Designing a nanobody against a Gfo/Idh/MocA-like oxidoreductase domain

The surface covered by this nanobody combined the side of a helix, several largely hydrophobic strands, and loops carrying charged residues. It belonged to our target, a Gfo/Idh/MocA-like oxidoreductase N-terminal domain-containing protein from Bacillota, of which the sequence here may be just one domain.

Target sequence: MINFGIIGAGNIANRFADSLSHFKDANLYAVACRGIEKAAAFQRKHPCQLIYDDYDELLSNKDIDIVYIAVPHGFHYLWISKALKKGKAVLCEKPATLNAEQMKSAK

Starting nanobody: QVQLQESGGGLVQAGGSLRLSCKASGITSNIIIVTWYRQAPGKERELVALILGNVFTGTVDSVKGRFTISRDNVQNTVYLEMNNLKPEDTAVYYCNAFDGSSPDDYWGQGTQVTVSS

Structure prediction before any mutation:
């Protein structure tokens, strides 16, 4: 069982959650949004165990293996770096200014 | 934009193998989610396999252990290895890409797989 977290909620996050629902070995575990009401609305559409309104709290959850990062372009590097430091595998949209090393775990 | 081209379909006997390819061209650096779908005659299109970046692959229960999805980032190609094929696998197979920069998906034209008994 692989546990996924989502940071941010939009069309991409919804498609990602829909895709995960087809696989028994993938679990949408948590979602974090800037407002708890937005996270709750996402949870009603895509059932998951936990919601957060604090991205750092989601990243601190030791049960989350992979994080999809769907934040605005200017914040990608910050949250990718934080997720990698917490030992998460990271999936996110690559802005043109990020390089492959910044997006990969050093393993 | 991204354009997808499937290949590798054909006619095969039950128990045989095929490898489908989905080659991406255009601006492909941000493709995050690549999915294989299939649509059998008279049925709705169904998801078969998914690859998420370099971090996850999955197959649905009906093909688990028989199909494998993989990726070659140098060639911008996603593969679906299909082994121990059954007549029930007969369908048009489509690849779908989602690159995160647009709400719309990219679809290939499809490739026919026919498994005879």
């Amino acid at each position: 069982m692989i546990n996924f977290g989502i940071i941010g909620a939009g069309n991409i996050a919804n498609r990602f959650a829909d895709s995960l629902s087809h696989f028994k070995d993938a679990n949408l575990y948590a979602v974090a949004c800037r407002g708890i009401e937005k996270a709750a609305a996402f949870q009603r559409k895509h059932p998951c165990q936990l919601i957060y309104d604090d991205y750092d709290e989601l990243l601190s959850n030791k049960d989350i293996d992979i994080v999809y990062i769907a934040v605005p372009h200017g914040f990608h590097y910050l949250w990718i770096s934080k997720a990698l430091k917490k030992g998460k595998a990271v999936l996110c949209e690559k802005p043109a200014t990020l390089n492959a090393e910044q997006m990969k775990s050093a393993k | 934009q991204v354009q997808l081209q499937e290949s590798g379909g054909g006619l095969v006997q039950a128990g045989g193998s095929l490898r489908l390819s989905c080659k991406a061209s255009g601006i492909t650096s941000n493709i995050i989610i690549v999915t294989w779908y299939r649509q059998a005659p008279g049925k709705e299109r169904e998801l078969v396999a998914l690859i998420l970046g370099n971090v996850f692959t999955g197959t649905v229960d009906s093909v688990k252990g028989r199909f494998t999805i993989s990726r070659d980032n140098v060639q911008n190609t996603v593969y679906l290895e299909m082994n121990n094929l059954k007549p029930e696998d007969t369908a048009v197979y489509y690849c779908n890409a989602f690159d995160g920069s647009s709400p719309d998906d990219y679809w290939g034209q499809g490739t026919q797989v026919t498994v005879s008994s």

Residues are numbered sequentially along each chain, without an antibody numbering scheme. All the structures and outcomes that follow came from computation, and none was checked in the laboratory.

At the start, the nanobody's CDR1 lay against the target's F16, L91 and E93. CDR2 covered the strands and part of the helix, CDR3 met the target's I12 and R15, and the framework reached its H22, F23 and K24. Each trial made one or two mutations in the best design so far, which we call the parent.

Trial 1. We begin with L50→W/F98→Q, in CDR2 and CDR3, for which predicted affinity was much lower. In the parent, L50 rested against the target's S19 and F23, and F98 against its I12 and R15. The variant could not be placed reliably on the target, so its contacts were unknown. Added bulk at one site and lost hydrophobic surface at the other were both plausible causes, but this trial could not separate them. Neither mutation was kept.

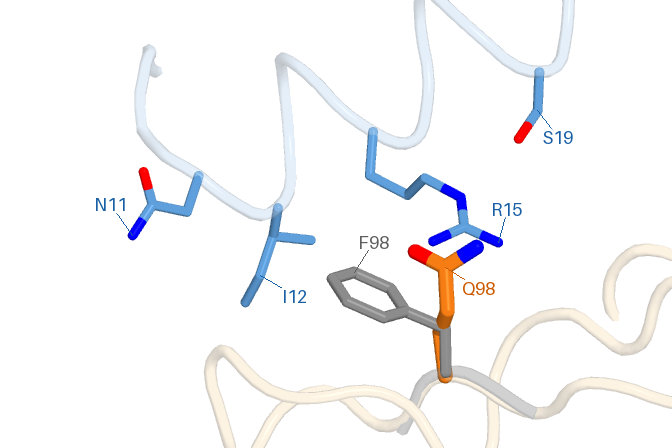
F98→Q near the target's I12, R15 and S19, with the variant laid onto the parent's pose, the old side chain in gray, the new one in orange and target residues in blue. The close-ups each come from a single predicted structure, whose polar contacts are dashed; a bond that most other predictions lack is treated as absent in the text.

Trial 2. With G58→S in CDR2, predicted affinity was higher. Glycine had only grazed the target's F23, whereas serine sat against that ring and hydrogen-bonded to the target's D25. The nanobody's framework residue V60 also came into contact with F23. A small side chain with a hydroxyl seemed well suited to a spot between an aromatic ring and an acidic residue. This variant became the parent.

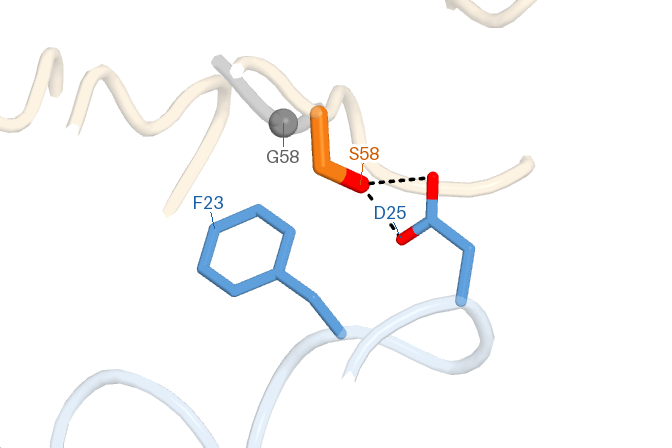
G58→S beside the target's F23 and D25.

Trial 3. I33→M, in CDR1, raised predicted affinity. Isoleucine had contacted the target's F16, and the longer, unbranched methionine reached S19 on the same helix instead. Elsewhere, the nanobody's N30 met the target's E93, its S101 made a backbone hydrogen bond to E93, and its F56 touched the target's I66. Methionine's flexibility may have let the surrounding loops settle more closely. M33 was carried forward alongside S58.

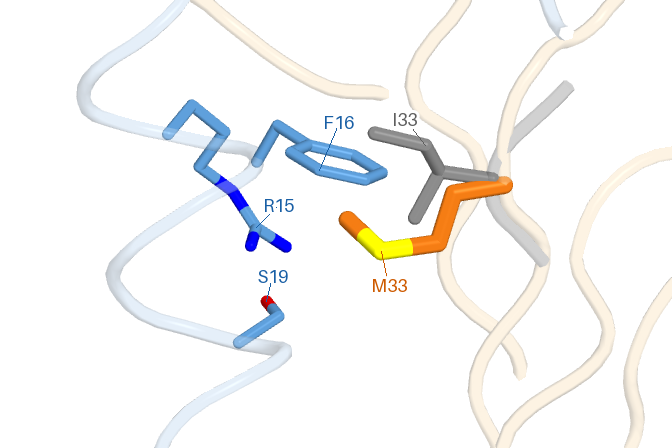
I33→M with the target's R15, F16 and S19.

Trial 4. Predicted affinity was lower for I32→L/G100→N, in CDR1 and CDR3. Leucine retained isoleucine's contacts with the target's Y68, C92 and E93. Asparagine, replacing a glycine that made little contact, lay against the target's I12 and E93 and hydrogen-bonded to the latter. However, the nanobody's N30 and S101 lost their links to E93, and its N96 lost a hydrogen bond to the target's R15. The new bonds may simply have displaced old ones, though neither mutation could be blamed individually. The parent stayed.

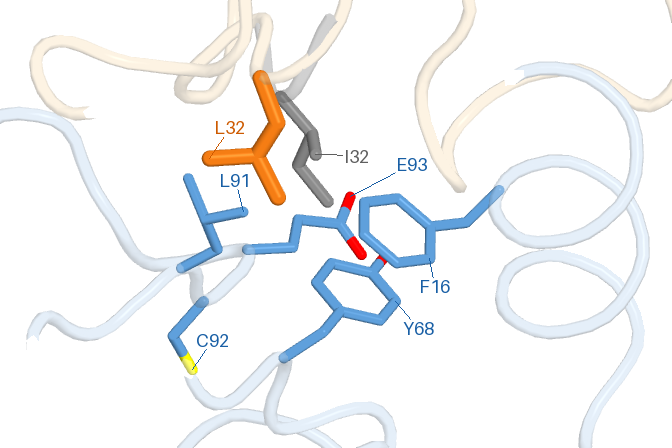
I32→L among the target's F16, Y68, L91, C92 and E93.

Trial 5. L50→W on its own gave a much lower predicted affinity. Tryptophan still touched the target's F23, but exchanged leucine's contact with S19 for one with A26. The nanobody's L47 came away from the target's H22, its F56 from F4, and its N30 from E93. The large indole ring probably wedged neighbouring residues out of place. This mutation could have accounted for much of the drop in trial 1, and L50 was retained.

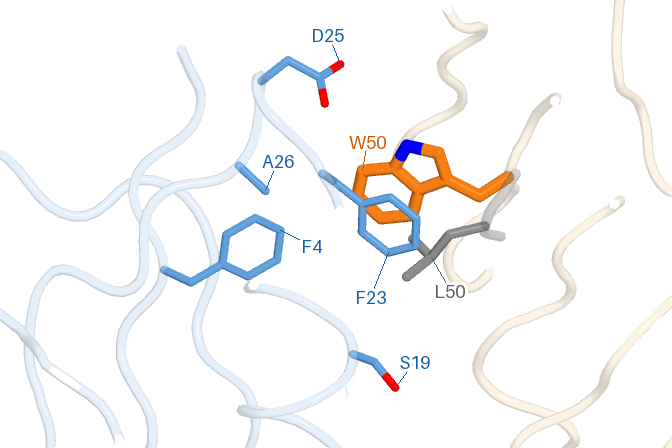
L50→W near the target's F4, S19, F23, D25 and A26.

Trial 6. G100→K, in CDR3, left predicted affinity essentially unchanged. Lysine lay along the target's I12 and E93, which glycine had only brushed, but formed no salt bridge with the glutamate. The nanobody's M33 gained contact with the target's F16, while its S101 lost the backbone hydrogen bond to E93. Putting a positive charge near a negative one was evidently not enough, and the mutation was not adopted.

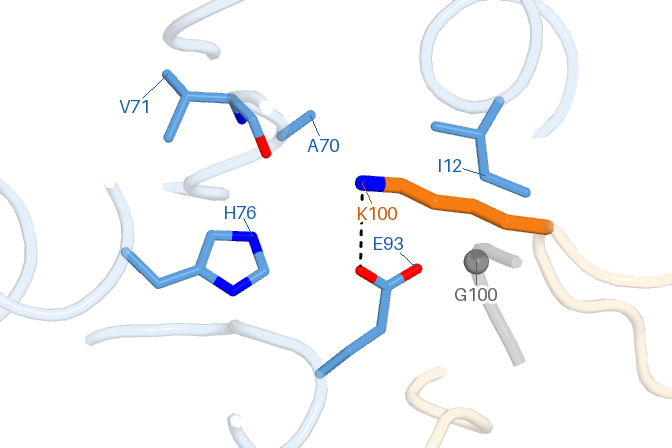
G100→K near the target's I12 and E93, with the parent laid onto the variant's pose.

Trial 7. For F98→N, in CDR3, predicted affinity fell. Phenylalanine had covered the target's I12 and R15, and the smaller, polar asparagine hardly reached either. The hydrogen bonds from the nanobody's N96 to R15 and from its S101 to the target's E93 also disappeared. This site appeared to favor a nonpolar group that could lie against isoleucine and the hydrocarbon stretch of arginine. The parent kept F98.

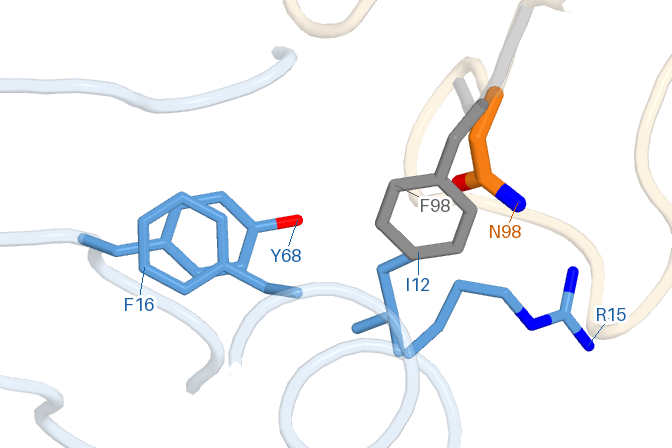
F98→N with the target's I12, R15, F16 and Y68.

Trial 8. S101→V, further along CDR3, made no appreciable difference to predicted affinity. Serine's backbone hydrogen bond to the target's E93 gave way to a packing contact between valine and that same residue. Either the two interactions were of similar worth or neither contributed much. Serine remained in place.

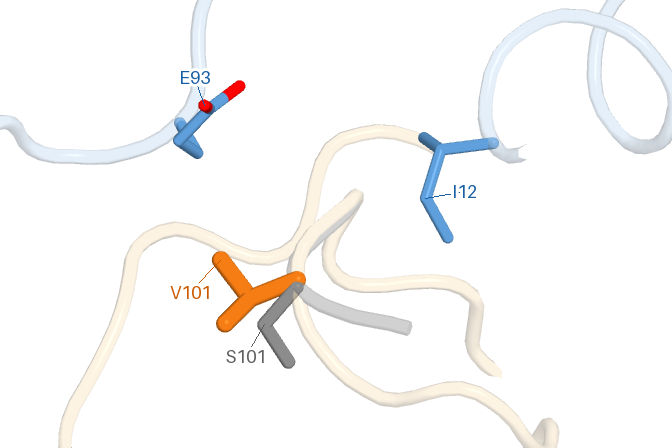
S101→V beside the target's I12 and E93.

Trial 9. The CDR2 mutation N54→V lowered predicted affinity. Neither side chain held a lasting contact with the target, yet the nanobody's N30 and S101 both lost their interactions with the target's E93. Local contacts did not explain the result. One possibility was loop shape, since asparagine readily adopts turn conformations that the beta-branched valine resists. We continued with N54.

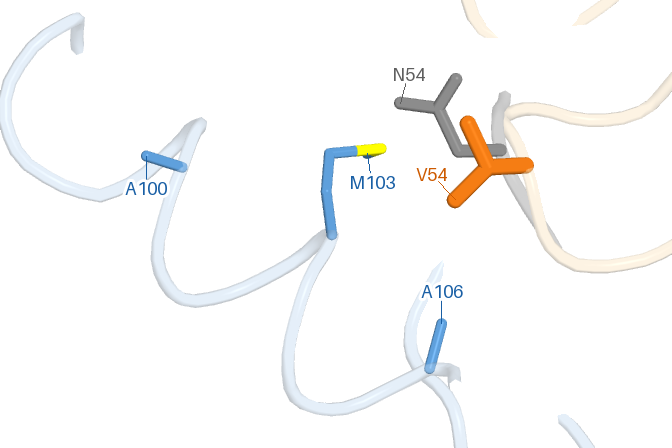
N54→V with the target's A100, M103 and A106.

Trial 10. Predicted affinity was about the same with S101→R. The backbone hydrogen bond to the target's E93 was lost, and arginine only skimmed the target's I12 and E93, without forming a salt bridge. Taken with valine in trial 8, this suggested a tolerant CDR3 position whose hydrogen bond was dispensable. The parent was unchanged.

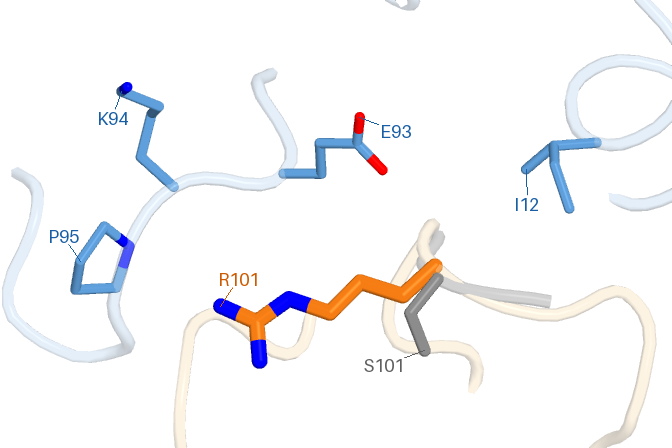
S101→R near the target's I12, E93, K94 and P95.

Trial 11. L52→I, in CDR2, brought a much lower predicted affinity. Both isomers contacted the target's F4, F16 and L91. The nanobody's I32, M33 and F98 even gained contact with F16, although its F56 left the target's I66. These changes hardly explained so large a drop. Isoleucine branches closer to the backbone, and may have fitted this hydrophobic patch awkwardly or strained the loop. Leucine stayed.

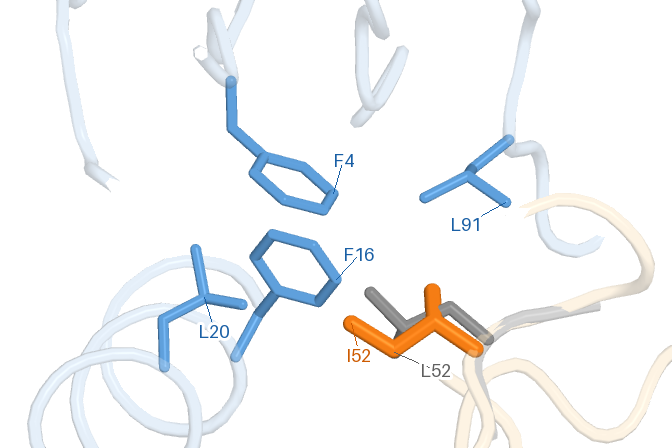
L52→I among the target's F4, F16, L20 and L91.

Trial 12. With N30→K/T59→M, in CDR1 and CDR2, predicted affinity dropped sharply. Lysine still lay against the target's E93, but lacked the backbone-to-backbone hydrogen bond seen with asparagine in this comparison. At position 59, methionine touched the target's F23 as faintly as threonine had. The lost bond may have mattered, but so may an effect of methionine on the nanobody's own structure. The cause remained unresolved, and both mutations were discarded.

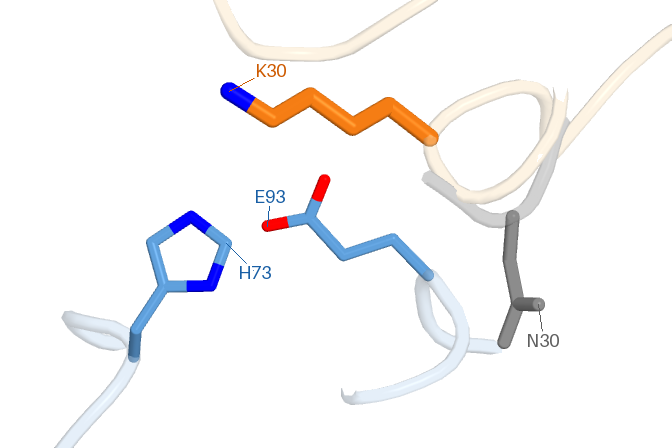
N30→K near the target's H73 and E93, with the parent laid onto the variant's pose.

Trial 13. D105→E, in CDR3, reduced predicted affinity. Aspartate had both nestled against the target's R15 and formed a salt bridge with it, whereas glutamate kept only the bridge. The extra methylene probably held the charge pair in a looser arrangement, so length seemed to matter even with charge conserved. D105 was retained.

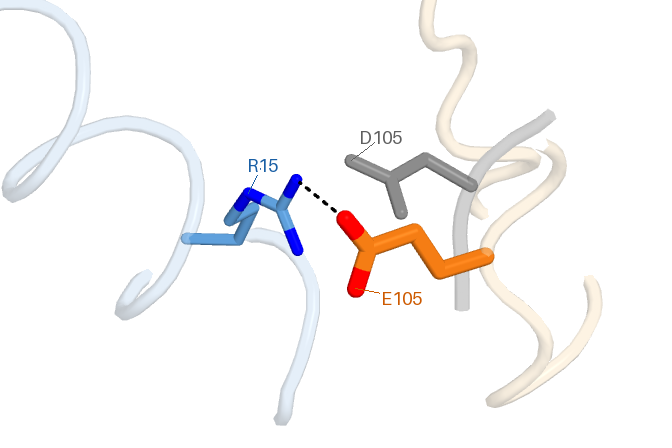
D105→E facing the target's R15.

Trial 14. Predicted affinity was higher for V55→L/F98→L, in CDR2 and CDR3. L55 contacted the same target strand residues as valine had: I66, A89 and L91. L98 kept phenylalanine's contacts with the target's I12 and R15 and added F16, which the nanobody's M33 now touched as well. The gain came despite the nanobody's F56 leaving I66 and its N96 losing the hydrogen bond to R15. The leucines may have fitted these nonpolar surfaces more snugly, but neither was tried alone, so the credit belonged to the pair. This became the new parent.

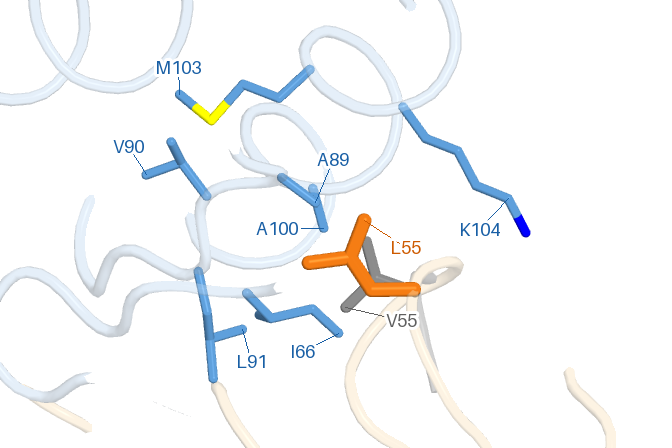
V55→L with the target's I66, A89, V90 and L91.

Trial 15. N30→G, in CDR1, had little effect on predicted affinity. Asparagine had rested against the target's E93, and glycine scarcely reached it. That side-chain contact therefore seemed to contribute little, which made the loss of the asparagine side chain alone an unlikely explanation for trial 12. The parent kept N30.

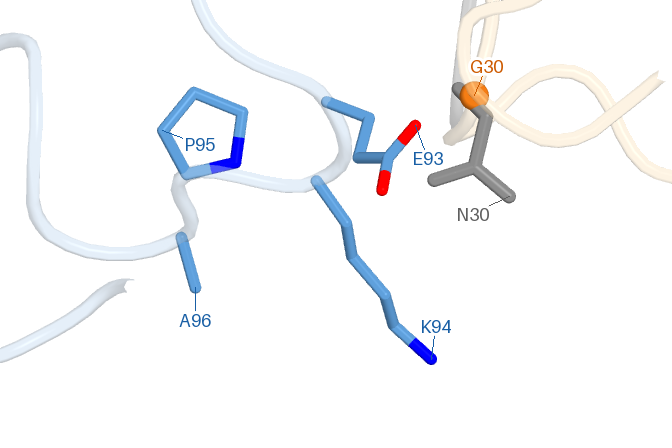
N30→G near the target's E93, K94, P95 and A96.

Trial 16. For S29→Y, also in CDR1, predicted affinity held steady. Serine had made a glancing contact with the target's E93, and tyrosine made similarly faint ones with the target's K94 and N99. The ring apparently found nowhere to bury itself at this edge of the interface, and it was not adopted.

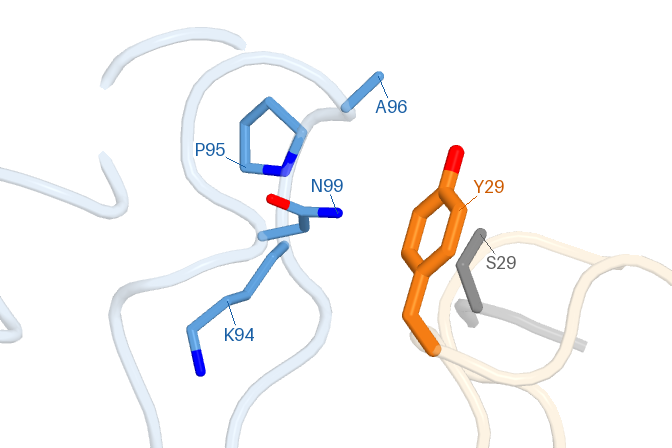
S29→Y near the target's K94, P95, A96 and N99.

The best design overall was the one from trial 14, carrying I33→M/V55→L/G58→S/F98→L. Its predicted affinity was much higher than that of the starting nanobody, and its interface was modelled with confidence.

Final nanobody: QVQLQESGGGLVQAGGSLRLSCKASGITSNIIMVTWYRQAPGKERELVALILGNLFTSTVDSVKGRFTISRDNVQNTVYLEMNNLKPEDTAVYYCNALDGSSPDDYWGQGTQVTVSS

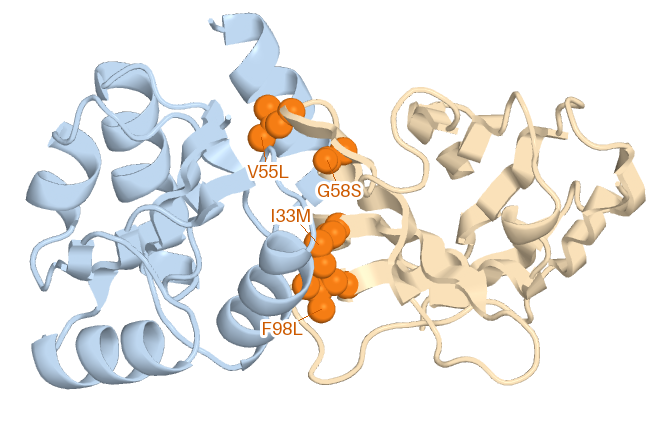
The whole final complex, with the target in pale blue, the nanobody in pale orange and the side chains that differ from the start as orange spheres.

So what did this target want from a binder? The predictions favored a closely fitted hydrophobic centre. The nanobody's L52 sat against the target's F4, F16 and L91, and its L50 against L20 and F23, with leucine preferred over the alternative tried at each. Its L55, F56 and I32 covered the strands, although F56 was never varied. Along the target's helix, the predictions favored a flexible methionine at nanobody position 33 and a nonpolar residue at 98, with leucine there supported only in combination with L55.

Around that centre, they favored short polar side chains with a well-placed partner: the nanobody's S58 for the target's D25, and its D105 for R15. The framework residues L47, V60 and D61 completed the interface along the target's H22, F23 and K24, but their importance went untested.

The predictions argued against tryptophan at nanobody position 50, beta-branched replacements at 52 and 54, a small polar residue at 98, a longer acid at 105, and the N30→K/T59→M pair. Positions 29, 30, 100 and 101 each tolerated at least one substitution, but positive charges placed near the target's E93 brought no predicted gain. Effort looked better spent on side-chain shape at the hydrophobic centre and on short polar contacts at its rim.